# Pairing a minibinder with a Bacillus DUF3942 protein

The starting design is a 94-residue minibinder that lays its first strand alongside a strand of the target, a DUF3942 domain-containing protein from Bacillus. Backbone hydrogen bonds join the two, with side chains packing on either face.

Target sequence: MSFKTEFAKRAKVYLGEDLDEKIIIDAHKELFDFFYEIKQEIGTVKNPKYQFIIMSGETVSITIDDTCFEISVNIESNTLDIKRNSGMIEQIIVRDGEPYSTKSERKFDTNILEEYLKEIFGEKLGL

Starting binder: NKIKFLFFMKEDGKYYLELEILKDGKLARFILTEESAENIDSSDSNLIAKSMKIKDNKLEITLEKDGKTKTIKLEIENGRVDSKKFVEEILKAI

Predicted starting complex, target first:
Amino acid sequence: MSFKTEFAKRAKVYLGEDLDEKIIIDAHKELFDFFYEIKQEIGTVKNPKYQFIIMSGETVSITIDDTCFEISVNIESNTLDIKRNSGMIEQIIVRDGEPYSTKSERKFDTNILEEYLKEIFGEKLGL
Amino acid sequence: NKIKFLFFMKEDGKYYLELEILKDGKLARFILTEESAENIDSSDSNLIAKSMKIKDNKLEITLEKDGKTKTIKLEIENGRVDSKKFVEEILKAI
Repeated sequence: MSFKTEFAKRAKVYLGEDLDEKIIIDAHKELFDFFYEIKQEIGTVKNPKYQFIIMSGETVSITIDDTCFEISVNIESNTLDIKRNSGMIEQIIVRDGEPYSTKSERKFDTNILEEYLKEIFGEKLGL
Repeated sequence: NKIKFLFFMKEDGKYYLELEILKDGKLARFILTEESAENIDSSDSNLIAKSMKIKDNKLEITLEKDGKTKTIKLEIENGRVDSKKFVEEILKAI
């Protein structure tokens, strides 16, 4: 391998993506199966007080009546911002190379997603 | 007019968009890739999805509303599209 080839290879690795940013974006992309399956079970709904948005790596939001739940990627802080009606519930941070829930003090997973939905929509939907 | 469902993703370098829209009391569903545009139950609507393309780092969605072409253009920054702008531009076009 020539010096020019090795220099370019090493420079490309050094100039690579922000690792924490990639971890957060990938964590958000992994959420899509959970929410997409819920949307598929709901089906098509005509009720004007309902909206469901899934933009992989950017945001997921569910609005029912006056309540909006949202999980958004925040590139400036490298977090997942968990919100209810624009109010912050918590931020999921990168800790030890993994998404971490500061509120629950554990690794972020789908069980935490279920807890959010029960907390926010549980009374309304009888969960 | 309302957006009932917006699903947008990029996988393996390919973009996929699914939309469910409530317009004038009628539902319309669209599924778009860079290669196809599918219109589901849109016979009750004067709104037809024509294409979705990536051009000059922009996501370009072409609709036909009442026989006239409407084009939505959205910036793609670091492989991402601003969700609020996406919703806003769709609502303007429908």

On one face, binder Phe5 and Phe7 reach the target helix carrying Phe32, Tyr36 and Lys39. On the other, binder Leu6, Phe8 and Phe86 gather around target Met55. Binder Leu27 and Arg80 meet target loops at opposite ends of the pairing.

All structures and binding changes here come from computation, and none has been checked by experiment. Each variant is built on, and compared with, the best design so far, called the working design.

## The paired strands and their flanking loops

The first variant combines Lys4Ser and Leu27Ile. Lys4 packs on target Tyr50 and hydrogen-bonds to the backbone of Asn47 and Tyr50, while Leu27 rests on target Thr44 and Lys46. The pair is predicted to boost binding and becomes the working design. Ser4 bonds to the target's Val45 backbone, Ile27 touches Thr44 and Val45, and binder Leu22 gains contact with Lys46. The loop may settle closer against these side chains, though neither mutation can be credited alone.

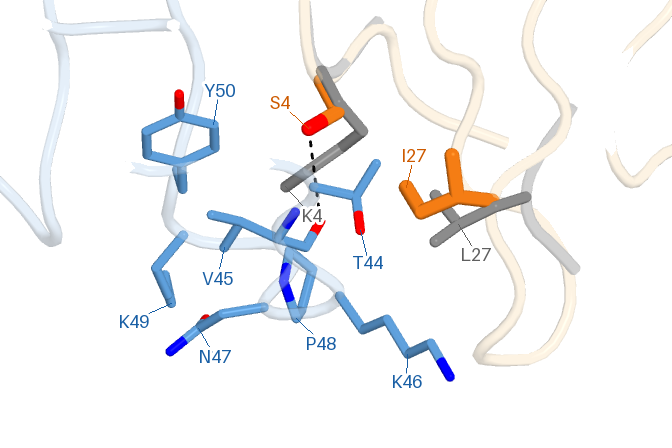
Lys4Ser and Leu27Ile beside target Thr44 through Tyr50, with old side chains gray, new ones orange and target residues blue. Only one of the repeated predictions is pictured each time, with dashes for its possible hydrogen bonds; some don't hold up in repeat predictions, and the text doesn't count them.

Next come Phe5Leu and Arg80Ser. Phe5 nestles among target Tyr36, Lys39, Phe52 and Ile54, and Arg80 bonds to the target's Gly57 backbone. This variant is predicted to diminish binding and is set aside. Leu5 reaches only Lys39 and Phe52, and Ser80 hardly meets the target, so both sites probably lose useful contact.

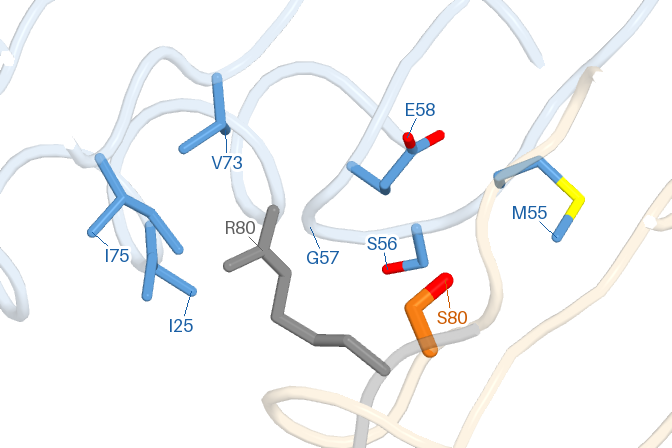
Arg80Ser near target Met55, Ser56, Gly57 and Glu58.

Leu6Ile, Ile27Leu, Asp82Lys and Phe86Leu arrive together. Leu6 packs on target Ile53 and Met55, Ile27 on Thr44 and Val45, and Phe86 on Met55, while Asp82 grazes Met55 and Glu58. Predicted binding holds steady, so the working design stays. Ile6 loses Met55 but keeps its backbone bonds, Leu86 still covers Met55, and Leu27 returns to Thr44 and Lys46. Similar hydrophobic side chains seem able to do these jobs.

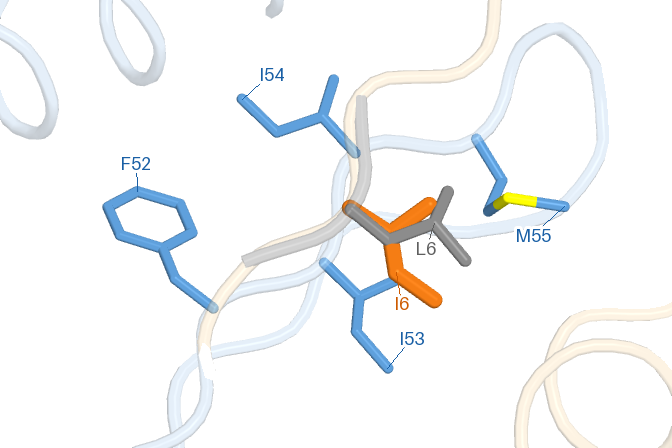
Leu6Ile against target Phe52, Ile53, Ile54 and Met55.

Phe8Leu and Glu20Leu alter a residue that covers target Met55 and pairs with Ile54 and Ser56, and another that forms a salt bridge with target Lys39. Binding is predicted to diminish sharply, and both are dropped. Leu8 turns toward Phe32 and loses its backbone bonds, while Leu20 only brushes Thr44. The strand appears to slip without securing enough replacement contacts.

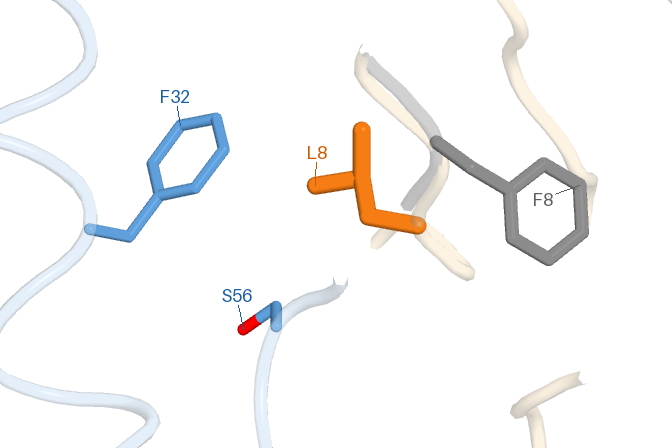
Phe8Leu near target Phe32 and Ser56, with the old binder overlaid on the new pose.

Another variant carries Lys2Asn, Phe5Ala, Leu6Val and Ser83Ala. Lys2 contacts target Pro48, Phe5 sits between the target's helix and strand, Leu6 pairs with Phe52 and Ile54, and Ser83 touches Met55. Together they are predicted to boost binding, and this becomes the working design.

The strand has shifted register, meaning that its residues line up with different partners. Ala5 takes over the backbone bonds to target Phe52 and Ile54, and binder Phe7 those to Ile54 and Ser56. Val6 now faces the helix, packing on Phe32, Tyr36, Lys39 and Ile54. Asn2 bonds to Gln51 and the backbone of Pro48 and Tyr50, and Ala83 makes a backbone hydrogen bond to Glu58. The gain plausibly belongs to this whole arrangement.

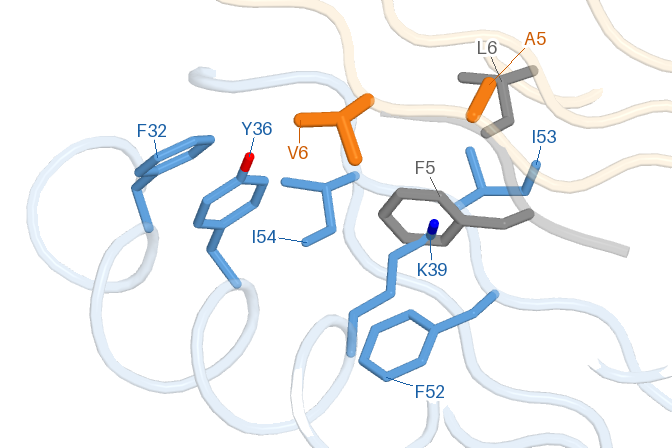
Leu6Val and Phe5Ala among target Phe32, Tyr36, Lys39, Phe52 and Ile54, with the old binder overlaid on the new pose.

## The rim of the interface

Leu22Gln and Phe86Lys replace a leucine lying on target Lys46, Asn47 and Pro48 and a ring lying on target Met55. The prediction is for greatly diminished binding, so neither is kept. Gln22 finds hydrogen bonds to the backbone of Val45 and Asn47, but Lys86 leaves Met55 and scarcely reaches Glu58. The polar contacts apparently cannot repay the lost hydrophobic packing.

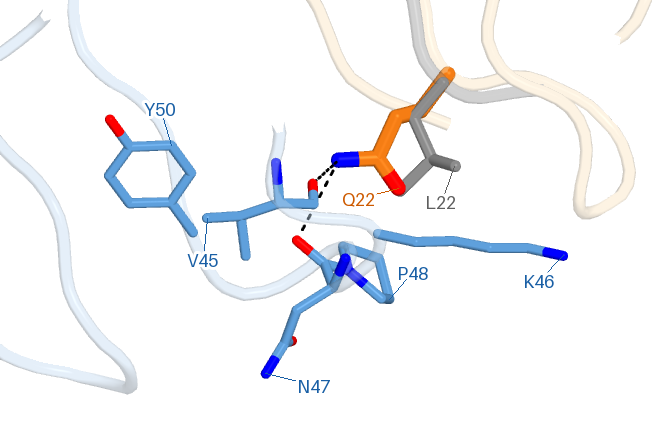
Leu22Gln beside target Val45, Lys46, Asn47 and Pro48.

Asn2Leu and Lys84Arg change the asparagine bonded to target Pro48, Tyr50 and Gln51 and a lysine that skims target Glu70. Binding is predicted to stay much the same, and the working design stands. Leu2 packs on Ile53 and bonds to Gln51 through its backbone, while Arg84 finds no lasting partner. The strand's tip seems able to trade one set of contacts for another.

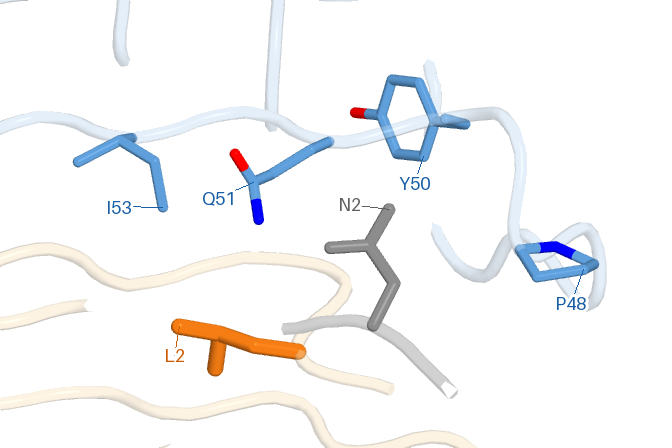
Asn2Leu near target Pro48, Tyr50, Gln51 and Ile53.

Ala5Leu comes with Arg80Trp. Ala5 pairs with the target strand, and Arg80 now stretches across target Ile25, Gly57, Glu58, Val73 and Ile75, still bonded to the Gly57 backbone. A steep fall in binding is predicted, and the variant is discarded. Leu5 swings toward Lys39 and Phe52, and binder Val6 loses Phe32, suggesting a slide back toward the old register. Trp80 touches only Ser56 and Glu58, a likely further cost.

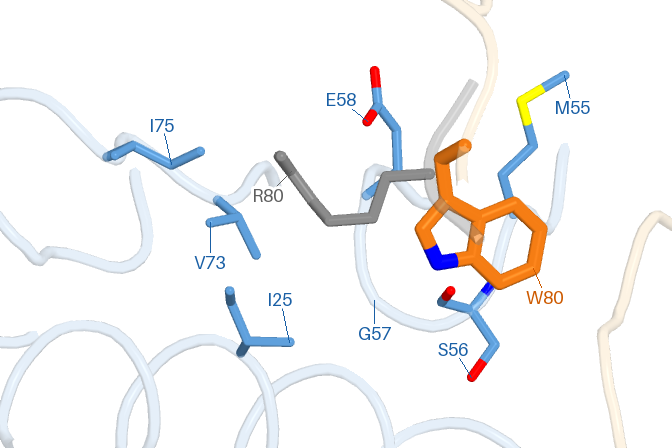
Arg80Trp near target Ile25, Ser56, Gly57, Glu58, Val73 and Ile75.

With Phe8Val and Ile27Leu, the old residues touch target Phe32 and the Thr44 and Lys46 pair, respectively. This leaves predicted binding essentially unchanged and is not adopted. Val8 keeps Phe32 and adds Ser56, and Leu27 keeps both loop contacts. In this register, position 8 does not appear to need a ring.

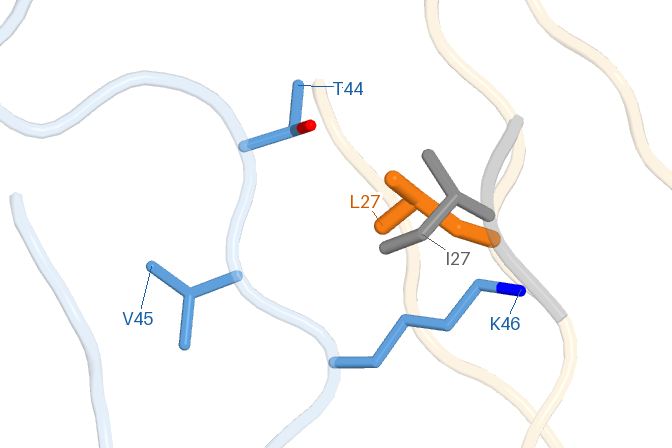
Ile27Leu beside target Thr44, Val45 and Lys46.

## The binder's helix and supporting strands

One variant joins Ser4Val, Glu20Ser, Ala83Tyr and Val87Met. On the target, Ser4 bonds to the Phe52 backbone, Glu20 touches Thr44, Ala83 sits against Glu58 and Thr59, and Val87 rests on Gln51 and Ile53. The set is predicted to diminish binding severely and is rejected. No reliable bound structure emerges, so the cause is uncertain, though larger side chains at 83 and 87 could crowd the target.

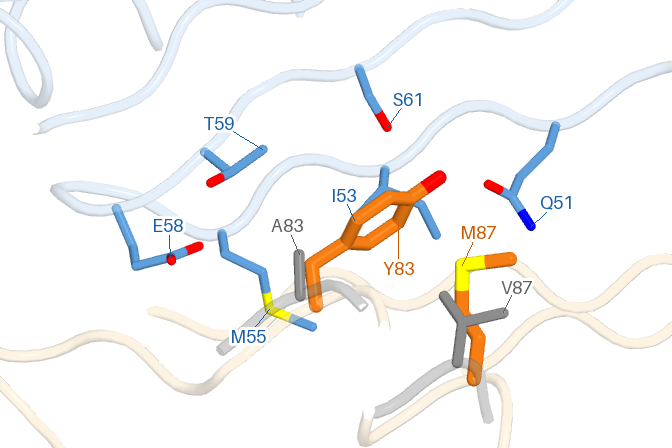
Ala83Tyr and Val87Met near target Gln51, Ile53, Glu58 and Thr59, with the variant placed on the working design's pose.

Arg29Pro and Arg80Lys replace an arginine that just grazes target Thr44 and the one reaching from Gly57 to Ile75. Predicted binding drops heavily, and neither goes forward. The model cannot place this binder with confidence. Proline may disrupt the binder's third strand, and lysine lacks arginine's broad, flat tip, but the effects cannot be separated.

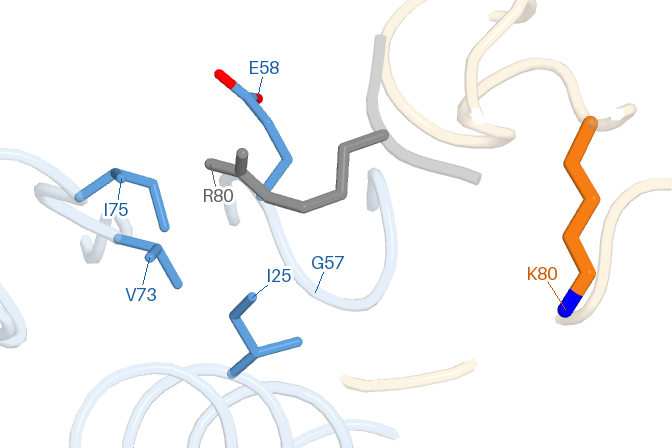
Arg80Lys near target Ile25, Gly57, Glu58, Val73 and Ile75, with the variant placed on the working design's pose.

Ala5Asp and Arg29Glu put acids in place of the strand-pairing alanine and the arginine near target Thr44. They are predicted to diminish binding greatly and are left behind. Asp5 forms a salt bridge with target Lys39 but gives up its backbone bonds, and Glu29 makes no stable contact. Binder Val6 pairs with Phe52 instead, so the salt bridge seems to come at the price of the register.

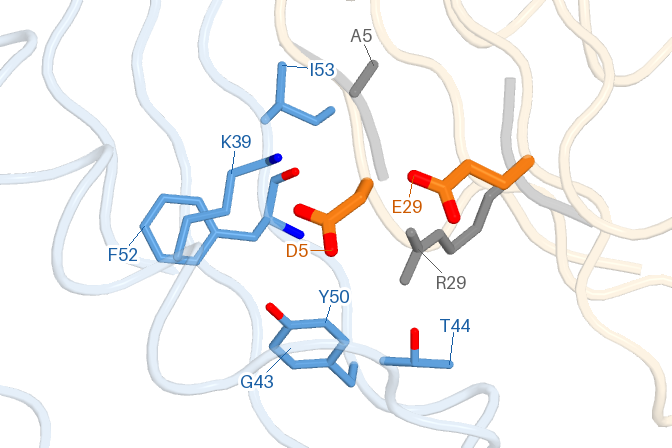
Ala5Asp and Arg29Glu near target Lys39, Thr44, Phe52 and Ile53.

Ile3Val, Phe8Tyr, Glu20Ile and Asp82Lys follow. Ile3 lightly touches the target strand, Phe8 packs on target Phe32, Glu20 rests on Thr44, and Asp82 lies near the like-charged Glu58. No real change in binding is predicted, so the working design remains. Val3 makes a backbone bond to Gln51, Tyr8 and Ile20 keep their predecessors' partners, and Lys82 barely reaches Glu58. Removing the charge repulsion brings no evident reward in this combination.

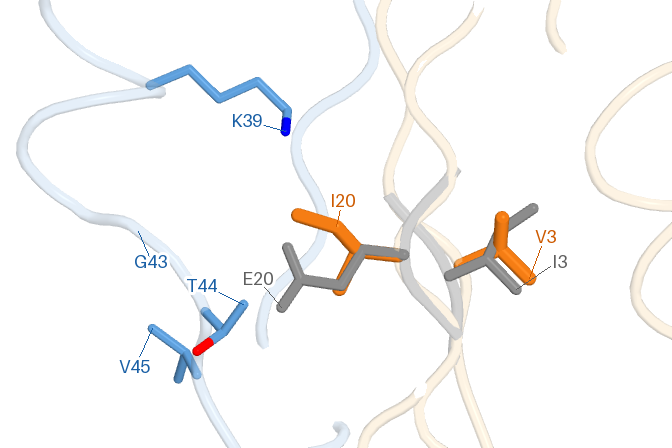
Glu20Ile and Ile3Val, shown with target Lys39, Gly43, Thr44 and Val45.

## The two faces of the shared sheet

Ser4Thr, Phe7Tyr, Phe8Leu and Ile27Tyr are tried as a group. Ser4 bonds to target Phe52, Phe7 pairs with Ile54 and Ser56 while covering Met55, Phe8 touches Phe32, and Ile27 lies on Thr44 and Lys46. The group is predicted to diminish binding and is not retained. Tyr27 keeps the loop contacts, but Thr4 pairs with Phe52, Tyr7 turns toward Tyr36, and Leu8 takes over Met55. This return to the starting register probably explains the loss.

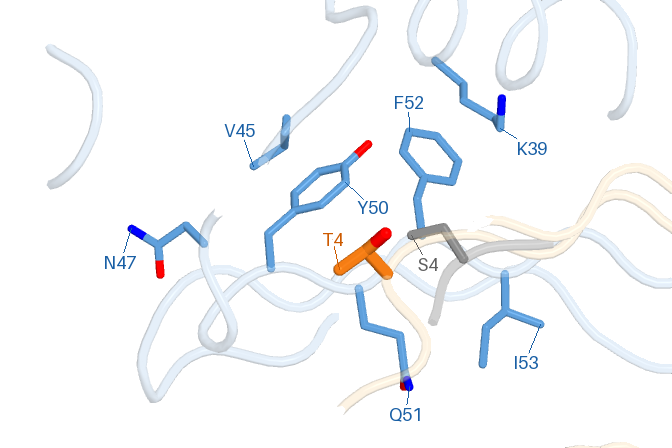
Ser4Thr near target Tyr50, Gln51 and Phe52.

Ile3Ser and Arg80Leu change a residue with little hold on the target strand and one with wide reach around target Gly57. Diminished binding is the prediction, and the working design is kept. Ser3 bonds to Gln51 through its backbone. Leu80 still touches Gly57 and Glu58 but loses the hydrogen bond, along with Ile25, Val73 and Ile75, making it the likelier cause.

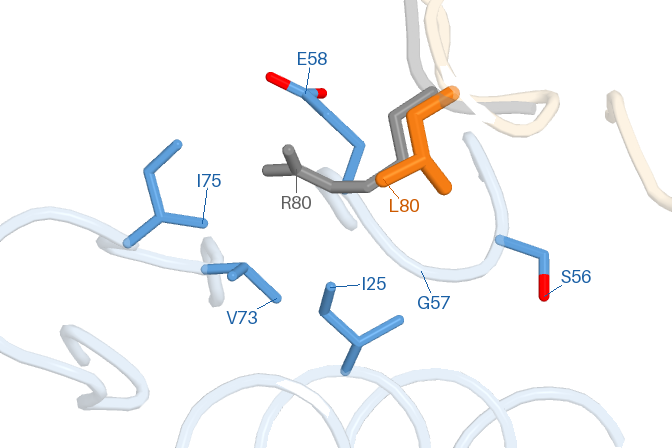
Arg80Leu near target Ile25, Gly57, Glu58, Val73 and Ile75.

Asn2His, Ile3Ala, Ala5Gln and Val87Gly affect the hydrogen bonds around target Pro48, the light strand contact of Ile3, the pairing with Phe52 and Ile54, and the packing on Gln51 and Ile53. These are predicted to diminish binding, and none is kept. His2 holds only Pro48, and Ala3 bonds to Gln51. Gln5 packs on Ile53 and Met55 but loses the Phe52 bond. Gly87 loses its contacts and may also loosen the binder's helix.

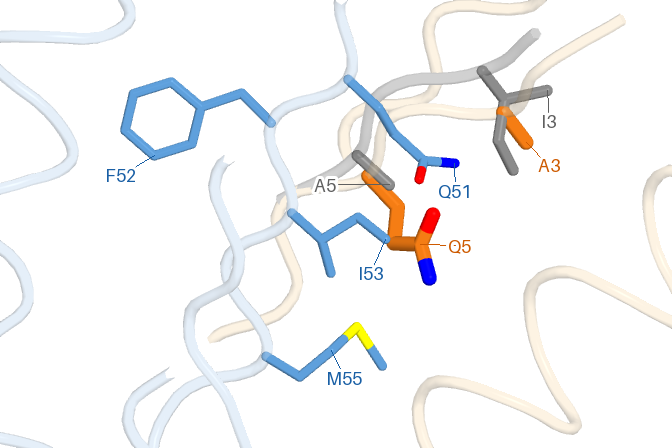
Ala5Gln and Ile3Ala along target Gln51, Phe52, Ile53 and Met55.

In Asn1Thr, Ile3Leu, Ala83Val and Phe86Val, the first two sites barely meet the target, while Ala83 contacts target Glu58 and Thr59 and Phe86 covers Met55. Predicted binding suffers a large decline, and the variant is dropped. Thr1 stays peripheral, and Leu3 bonds to Gln51. Both new valines touch Met55, but the Glu58 bond disappears and binder Val87 leaves Ile53. Valine favors strands over helices, so the pair may unsettle this helix.

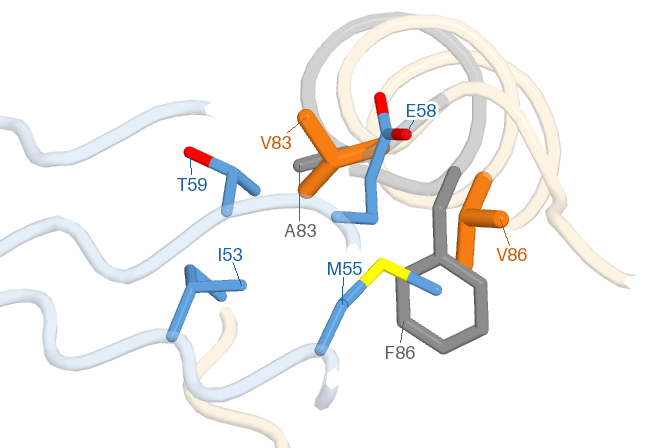
Ala83Val and Phe86Val against target Ile53, Met55, Glu58 and Thr59.

Ser4Phe, Val6Glu, Phe7Tyr and Asp82Asn alter the serine bonded to target Phe52, the valine tucked against the target helix, the ring on Met55 and the acid near Glu58. Binding is predicted to diminish steeply, so these are discarded. Tyr7 preserves its contacts and Asn82 remains marginal. Phe4 packs on Lys39 and Phe52 without the hydrogen bond, and Glu6 loses Phe32 and Lys39. Placing a charge in this largely hydrophobic site is probably costly.

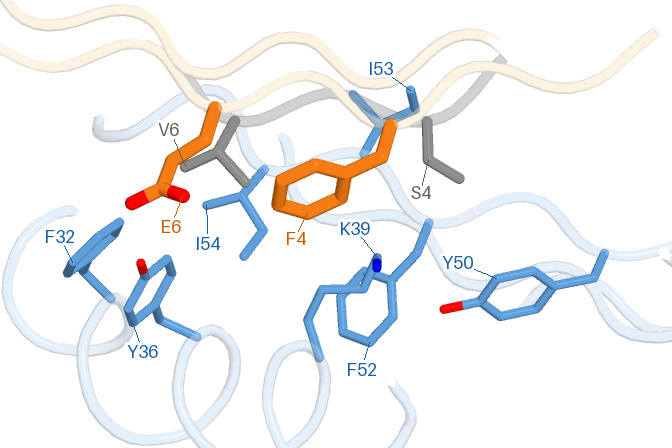
Ser4Phe and Val6Glu among target Phe32, Tyr36, Lys39, Phe52 and Ile54.

Glu20Asp and Asp82Ser shorten the acid on target Thr44 and remove the one near Glu58. Predicted binding is about level, and the working design stays. Asp20 forms a salt bridge with target Lys39, and Ser82 just skims Glu58. The charges look better matched, and the contacts do not explain why no gain follows.

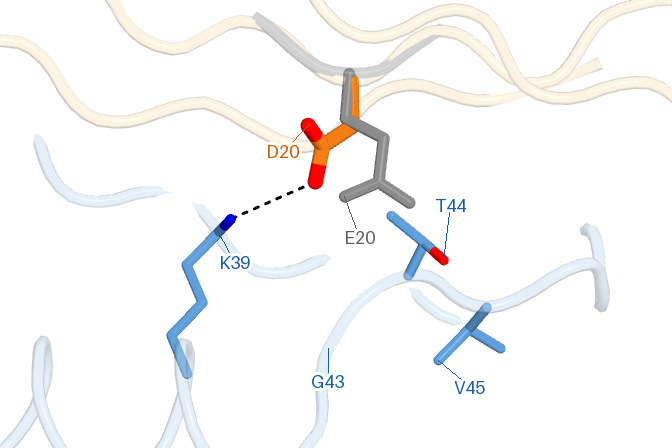
Glu20Asp near target Lys39, Gly43, Thr44 and Val45.

## The whole interface

The best design overall carries Lys2Asn, Lys4Ser, Phe5Ala, Leu6Val, Leu27Ile and Ser83Ala. It is predicted to bind far better than the starting design, with a confidently modelled interface.

Final binder: NNISAVFFMKEDGKYYLELEILKDGKIARFILTEESAENIDSSDSNLIAKSMKIKDNKLEITLEKDGKTKTIKLEIENGRVDAKKFVEEILKAI

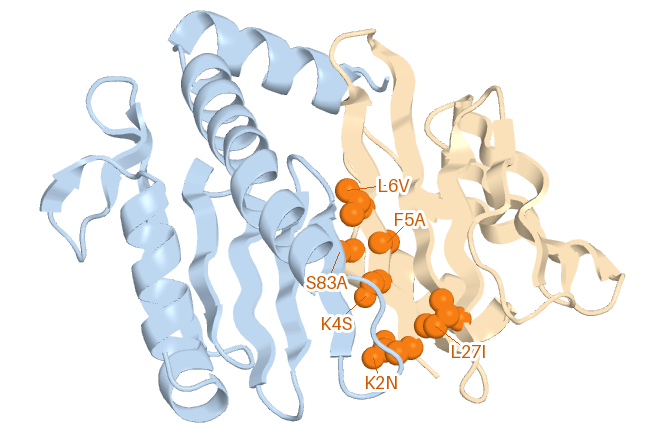
The final complex, with the target pale blue, the binder pale orange and side chains that differ from the start as orange spheres.

The predictions favor a binder strand whose positions 5 and 7 pair with target Phe52, Ile54 and Ser56. Serine at 4, alanine at 5 and a compact hydrophobic residue at 6, facing target Phe32 and Tyr36, suit this register. Around it they favor phenylalanine at 7 and a sizeable hydrophobic residue at 86 over target Met55, alanine at 83, valine at 87, and leucine or isoleucine at 22 and 27 against the target's Thr44 to Pro48 loop. Every variant that replaces binder Arg80 fares worse, though always alongside another mutation.

Binder positions 2, 3, 8, 20 and 82 look more forgiving. The predictions argue against shifting the strand out of register, placing acids at 5 or 6, enlarging position 83, or giving up hydrophobic packing for polar contacts at the rim.